# Nanobody substitutions against a Variovorax barstar-domain protein

The target was a barstar (barnase inhibitor) domain-containing protein from an unclassified Variovorax.

Target sequence, possibly a single domain: MVWDAFSDSLWSGIHELSSEEVLIVWHGYPDLKAGDPECFKRVREILNEIAQTLSNPAYGAGKKVHLLVALVEPA

Starting nanobody, with both chains numbered sequentially: EVQLVESGGGLVQPGGSLRLSCVGSGRSFSRAFVGWYRQAPGQEPEFLARILPAGFTIYADSVKGRFTISRDLAKSTVYLQMDYLKPEDTAVYYCNAIVPRTDDEAWGQGTQVTVSS

The two are predicted to dock like this:
């Protein structure tokens, strides 16, 4: 898997948004968690790191974005 | 700890080109967000460009289309190619590296770019 490219793409896509607050809603996370727990862990670690660096204007050239990730079970 | 050394500055005529180099040391440089800033006397530092660990780039509007940031991981070097230079580009240019997780931040010593006829 190309985790660095995933991380860069997501970070830059969020940073380019005009909003200072972004919510990612992750539907279906229990299927991944059960079926591939190492991939689930890796994705969560990447999302946490992205949230930290997006909130620090040193990374974003003075712009910061507050990223929240909500894990939502299927209905 | 990351340490940075810039080079490539100098005197150039308007319309000319320069390529700046930022050589990084330390194990974390390959994972750093690396950027270029410039500062003219009496002004605040201005962000120019940043390259992310996998090669995605961010540019300030003022330099889009004229400046290109790139990275050679094997040489631990980040470049800023500057084309169509104008007298307004005269400044000291600094590279900057910030490492995720530790937030270790490093700045180079700066390299002077002078655009004058």
């Amino acid at each position: 898997m190309v985790w660095d490219a995933f991380s860069d793409s997501l970070w830059s896509g969020i940073h380019e948004l005009s909003s200072e607050e972004v919510l990612i809603v992750w539907h279906g996370y229990p299927d991944l968690k059960a079926g591939d727990p190492e991939c689930f862990k890796r994705v969560r670690e990447i999302l946490n790191e992205i949230a930290q660096t997006l909130s620090n204007p040193a990374y974003g050239a003075g712009k910061k974005v507050h990223l929240l990730v909500a894990l939502v079970e299927p209905a | 700890e990351v340490q940075l050394v810039e080079s490539g500055g100098g005197l150039v005529q308007p319309g000319g080109s320069l390529r700046l180099s930022c050589v990084g040391s330390g194990r974390s440089f390959s994972r750093a967000f690396v950027g270029w800033y410039r500062q003219a006397p009496g002004q605040e530092p201005e962000f120019l460009a940043r390259i992310l660990p996998a090669g995605f780039t961010i540019y300030a509007d003022s330099v889009k289309g004229r400046f290109t940031i790139s990275r050679d991981l094997a040489k631990s070097t980040v470049y800023l190619q500057m084309d169509y230079l104008k007298p307004e580009d005269t400044a000291v240019y600094y590279c900057n590296a910030i490492v995720p997780r530790t937030d270790d931040e490093a700045w180079g010593q700066g390299t002077q770019v002078t655009v004058s006829s």

All structures and binding outcomes here were computed from models of the two proteins together, and none was measured.

## 1. Position 52

The first variant changed L to I at position 52 in the binder's CDR2, where leucine rested against target D8 and W11. The substitution was predicted to loosen the grip, so the starting design remained the baseline. No reliable binding pose emerged. Isoleucine branches closer to the backbone, which may have fitted this spot poorly.

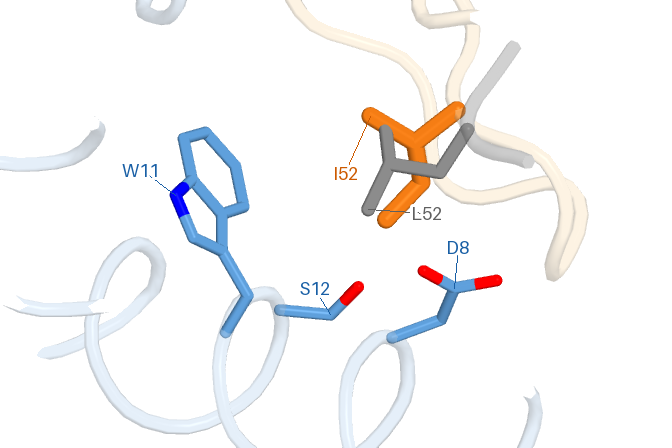
L to I at position 52 near target D8, W11 and S12, with the old side chain gray, the new one orange and target residues blue. Throughout, dashed lines are the polar contacts of just the one model drawn; the discussion ignores those that don't recur across predictions.

## 2. Positions 53, 54, 100 and 103

This variant combined P to V at position 53, A to E at 54, P to R at 100 and D to A at 103. In CDR2, P53 grazed target D8, while A54 touched D4 and D8 and hydrogen-bonded to D8 through its backbone. In CDR3, P100 lay against target E49, T53 and Y59, and D103 hydrogen-bonded to Y59.

The set was a predicted setback and was dropped. Its pose was uncertain. Glutamate beside two target aspartates could have been repelled, but no single substitution could be blamed.

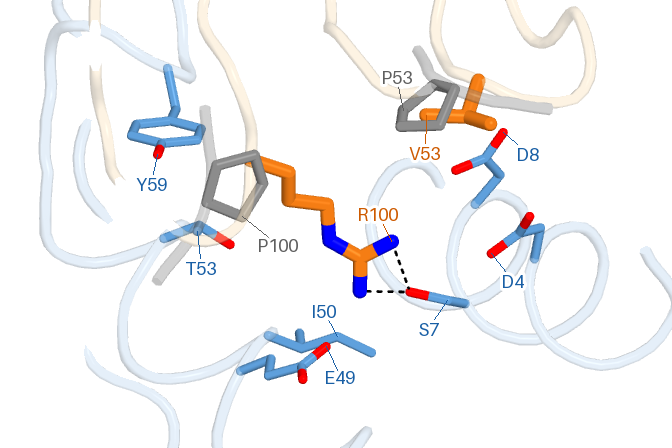
P to R at position 100 and P to V at 53, with target residues including D8, E49 and Y59.

## 3. Position 33

F to Y at position 33 altered a CDR1 ring that contacted target W11 and Y59. The prediction flagged a possible affinity loss, and the baseline stood. The model found no dependable pose. Perhaps the added hydroxyl lacked room or a partner among these aromatic residues.

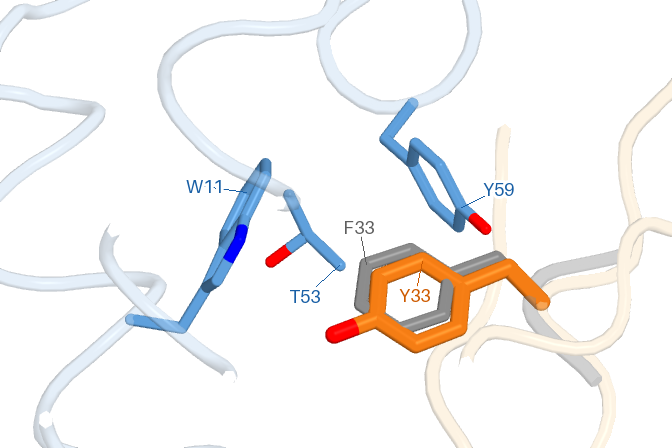
F to Y at position 33, with target W11, T53 and Y59.

## 4. Position 53

P to R at position 53 replaced the proline that only brushed target D8. The computed verdict was beneficial, and this variant became the baseline.

R53 formed a salt bridge with target E49, a hydrogen bond to S7 and a backbone hydrogen bond to D8. Binder A54 gained contact with target A5, while binder R50 stopped packing against Y59. A long, positive side chain plausibly suited this acidic surface.

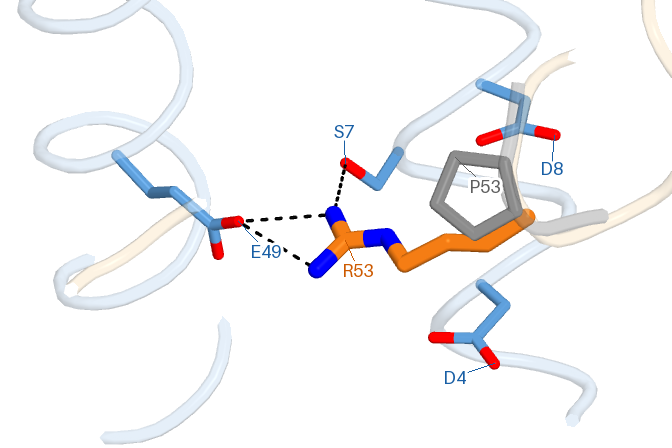
P to R at position 53, with target D4, S7, D8 and E49.

## 5. Position 100

P to A at position 100 removed a CDR3 ring now lying against target E49 and Y59. In the prediction, this loosened the grip sharply, and it was not kept. No pose was convincing. With these neighbors, the loop may have depended on proline's rigidity or packing.

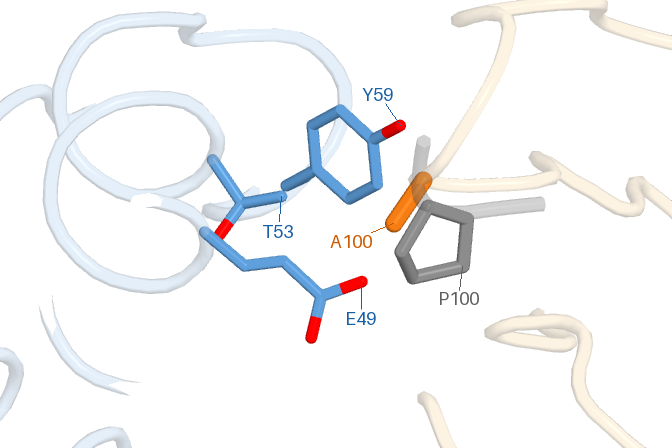
P to A at position 100, with target E49, T53 and Y59.

## 6. Position 52

L to H at position 52 put a polar ring where leucine met target D8 and W11. It was a likely setback for predicted binding, so leucine stayed. The pose was unresolved, leaving no contacts to explain why histidine fared poorly in this baseline.

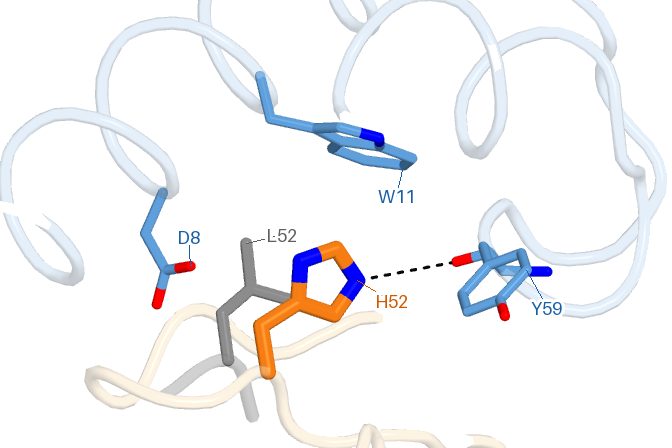
L to H at position 52, with target D8, W11 and Y59.

## 7. Position 53

R to N at position 53 exchanged the arginine that bonded to target S7, D8 and E49. The model flagged a large possible affinity loss, and R53 was retained. The variant had no trustworthy pose. Like the original proline, asparagine is short and neutral, which suggested that reach and charge mattered here.

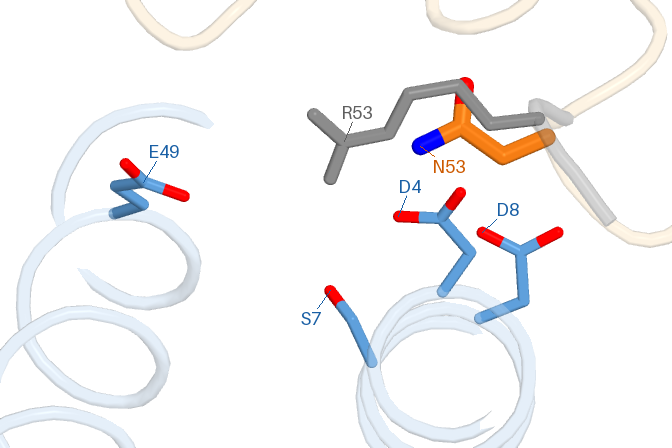
R to N at position 53, with target D4, S7, D8 and E49.

## 8. Position 50

R to N at position 50 shortened a CDR2 side chain that hydrogen-bonded to the backbone of target Y59. The computed verdict was strongly detrimental, and the baseline held. No clear pose formed. Asparagine can donate hydrogen bonds but probably could not reach as far.

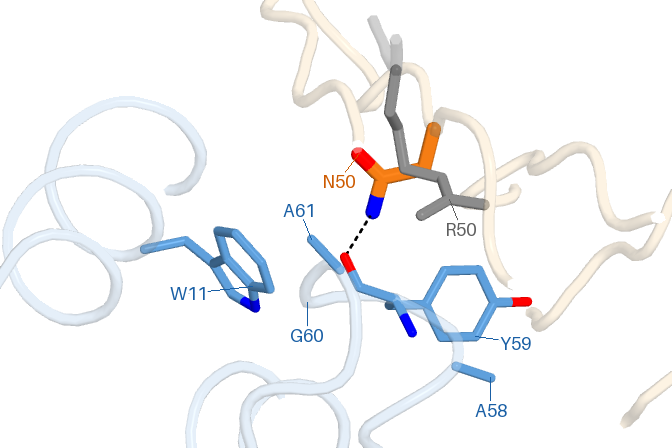
R to N at position 50, with target W11 and A58 through A61.

## 9. Positions 33, 52, 56 and 58

This variant made F to Y at position 33, L to F at 52, F to L at 56 and I to L at 58. Binder F33, L52 and I58 all touched target W11. F33 also met Y59, L52 met D8, and F56 lay against D8 and S9.

Grafting these onto the baseline greatly weakened the predicted grip, and they were discarded. The model could not place the binder reliably. Reshaping so much around W11 may have spoiled the fit, though the individual effects were inseparable.

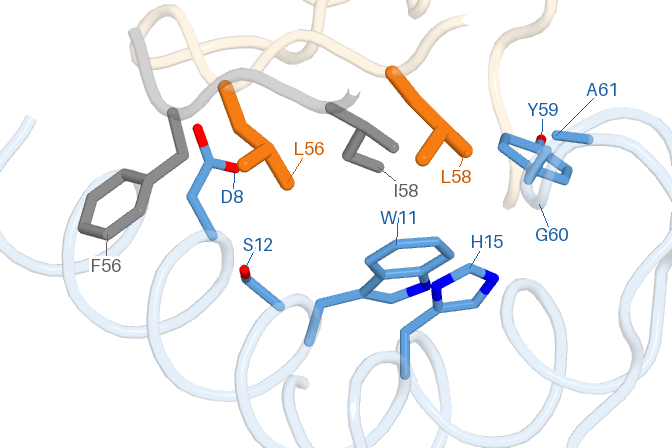
F to L at position 56 and I to L at 58, with target residues including D8, W11 and Y59.

## 10. Positions 52, 55, 98 and 100

Here the substitutions were L to H at position 52, G to A at 55, I to L at 98 and P to A at 100. In CDR2, L52 touched target D8 and W11, and the G55 backbone bonded to D8. In CDR3, I98 touched target Y59, and P100 met E49 and Y59. The combination was a large predicted improvement and became the baseline.

H52 kept contact with W11 and hydrogen-bonded to the Y59 backbone, while A55 preserved the bond to D8. L98 covered both A58 and Y59. A100 touched E49 and made a backbone hydrogen bond to target Q52.

Elsewhere in the binder, R50 moved its backbone partner from Y59 to A58, R53 gained contact with D4 but lost its bond to S7, and the F56 backbone bonded to D8. F33 lost contact with W11.

H52 and A100 had each scored worse alone, so their value apparently depended on their neighbors. The loops may have settled into a new arrangement together, and no one substitution could take the credit.

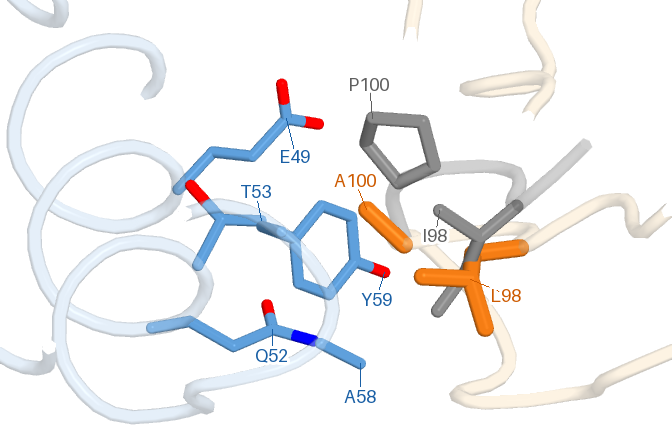
P to A at position 100 and I to L at 98, with target E49, Q52, T53, A58 and Y59.

## 11. Position 50

R to K at position 50 changed the arginine that now bonded to the target's A58 backbone and lay against Y59. The prediction flagged a steep possible drop in affinity, so arginine stayed. The pose was unreliable. Since lysine is also positive, arginine's reach and flat, hydrogen-bonding tip probably mattered beyond its charge.

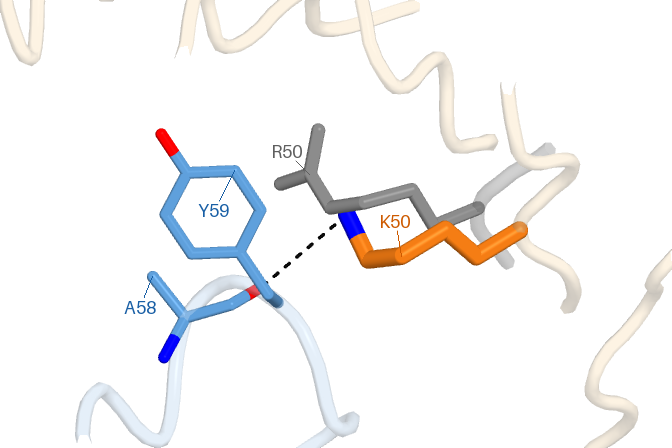
R to K at position 50, with target A58 and Y59.

## 12. Position 98

L to G at position 98 removed the side chain covering target A58 and Y59. The modeled verdict was heavily detrimental, and L98 was kept. No credible pose remained. Glycine likely gave up hydrophobic packing and made CDR3 more flexible.

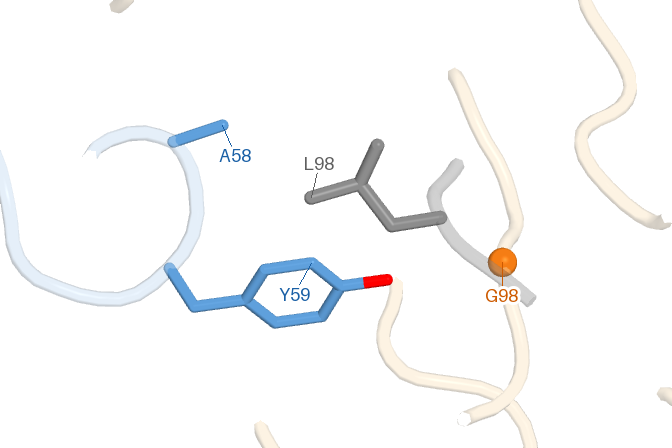
L to G at position 98, with target A58 and Y59.

## 13. Position 56

F to P at position 56 replaced a residue that contacted target D8, W11 and S12 and bonded to D8 through its backbone. It was predicted to loosen the grip severely and was set aside. The pose was uncertain. Proline lacks both an aromatic ring and a backbone NH, and either loss could have contributed.

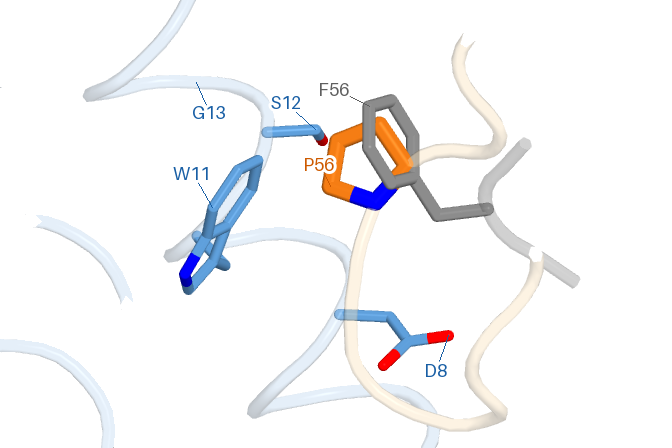
F to P at position 56, laid onto the earlier design's pose, with target D8, W11, S12 and G13.

## 14. Position 31

R to S at position 31 changed a CDR1 residue that formed a salt bridge with target D4. This was a predicted setback, and the baseline stood. S31 made no lasting target contact. Binder R53 picked up a salt bridge with D4 but lost its backbone bond to D8, a trade that apparently did not compensate.

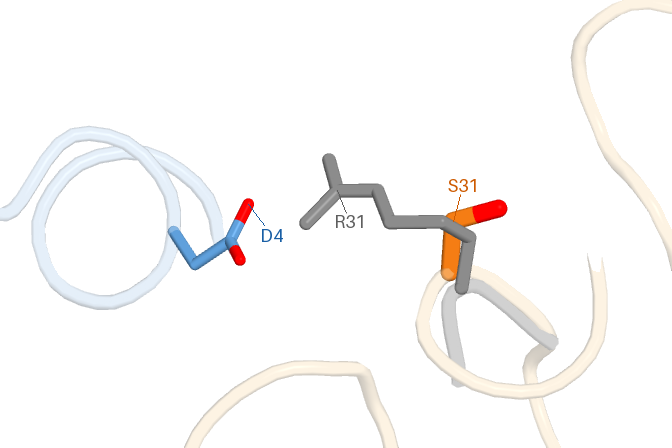
R to S at position 31, with target D4.

## 15. Position 56

F to H at position 56 swapped the ring lying against target D8, W11 and S12. The model flagged a large possible affinity loss, so phenylalanine stayed.

H56 kept the same contacts, including the backbone bond to D8. However, binder R53 lost its own backbone bond to D8, and binder I58 shifted from target A61 to W11. The smaller, more polar ring may have packed less well, though the contacts hardly explained so large a drop.

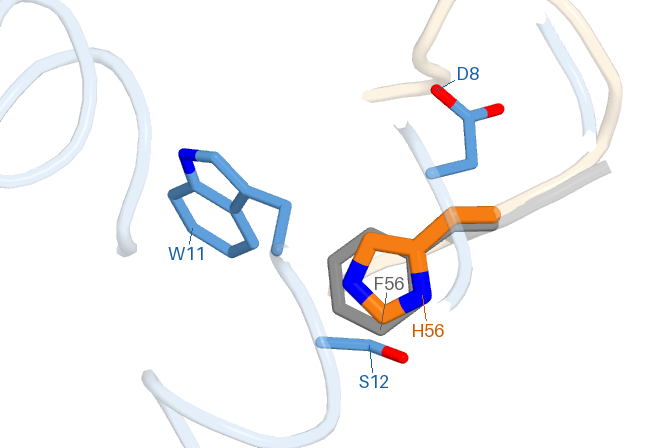
F to H at position 56, with target D8, W11 and S12.

## 16. Position 104

D to S at position 104 altered a CDR3 residue with no persistent target contact. The computed verdict was beneficial, and the variant became the baseline. Serine made no steady contact either, so the contacts did not explain the gain. Removing a negative charge might have helped against an acidic target surface.

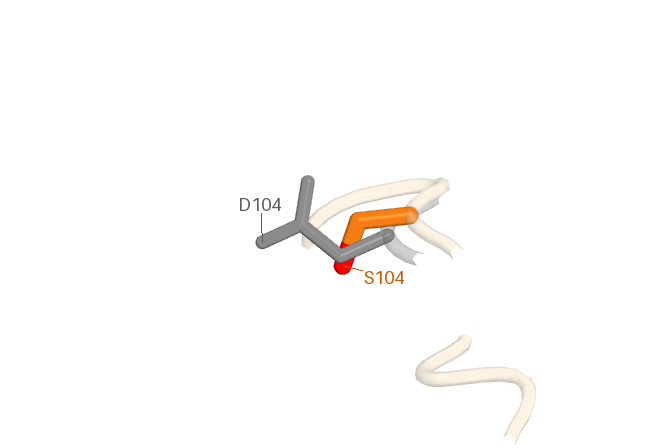
D to S at position 104, with no target residue close enough to be drawn.

## 17. Position 50

R to V at position 50 replaced the arginine bonded to the target's A58 backbone. Grafting it onto the baseline greatly loosened the predicted grip, and it was not adopted. No dependable pose appeared. Valine's side chain cannot hydrogen-bond, and together with the asparagine and lysine results this suggested a specific need for arginine.

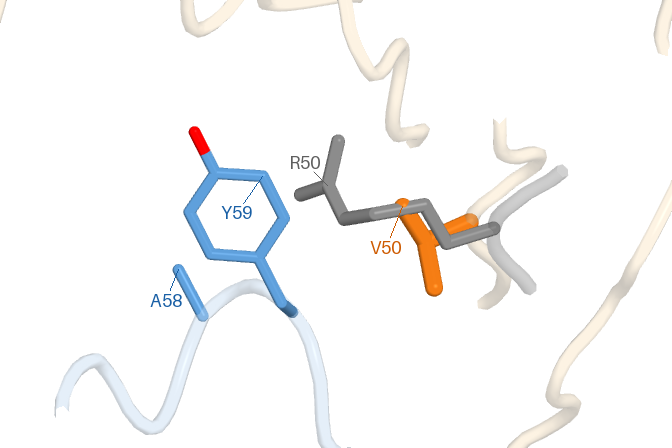
R to V at position 50, with target A58 and Y59.

## What this target wants from a binder

The best design came from variant 16 and carried H52, R53, A55, L98, A100 and S104. It was predicted to bind far better than the start, with a confidently modeled interface.

Final sequence: EVQLVESGGGLVQPGGSLRLSCVGSGRSFSRAFVGWYRQAPGQEPEFLARIHRAAFTIYADSVKGRFTISRDLAKSTVYLQMDYLKPEDTAVYYCNALVARTDSEAWGQGTQVTVSS

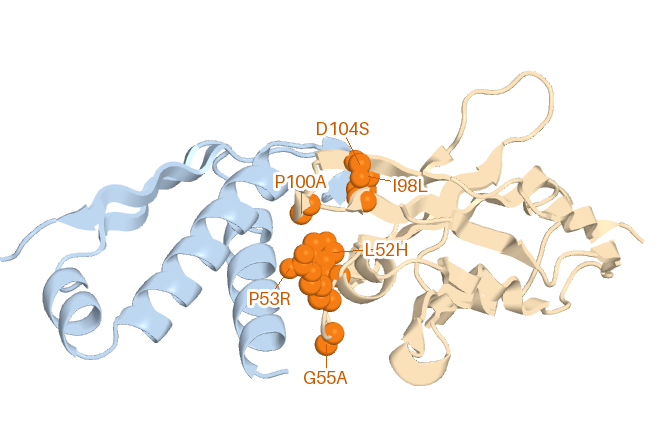
The whole final complex, with the target pale blue, the binder pale orange and side chains that differ from the start as orange spheres.

The predictions favored arginines at binder positions 31 and 53, pairing with target D4 and E49, although R31 also sat near the like-charged target R42. They favored another at position 50, bonding to the target's A58 backbone. The binder backbone at 53, 54 and 56 held target D8.

For packing, they favored F56 against target W11 and S12, F33 against Y59, and L98 against A58 and Y59. Binder F47 and I58 covered the target loop around A61. H52 and A100 added hydrogen bonds but were favored only in combination with A55 and L98. Away from the contacts, serine was preferred to aspartate at 104.

The predictions argued against shortening the three arginines, even to lysine at 50, and against tyrosine at 33, isoleucine at 52, histidine or proline at 56, and glycine at 98.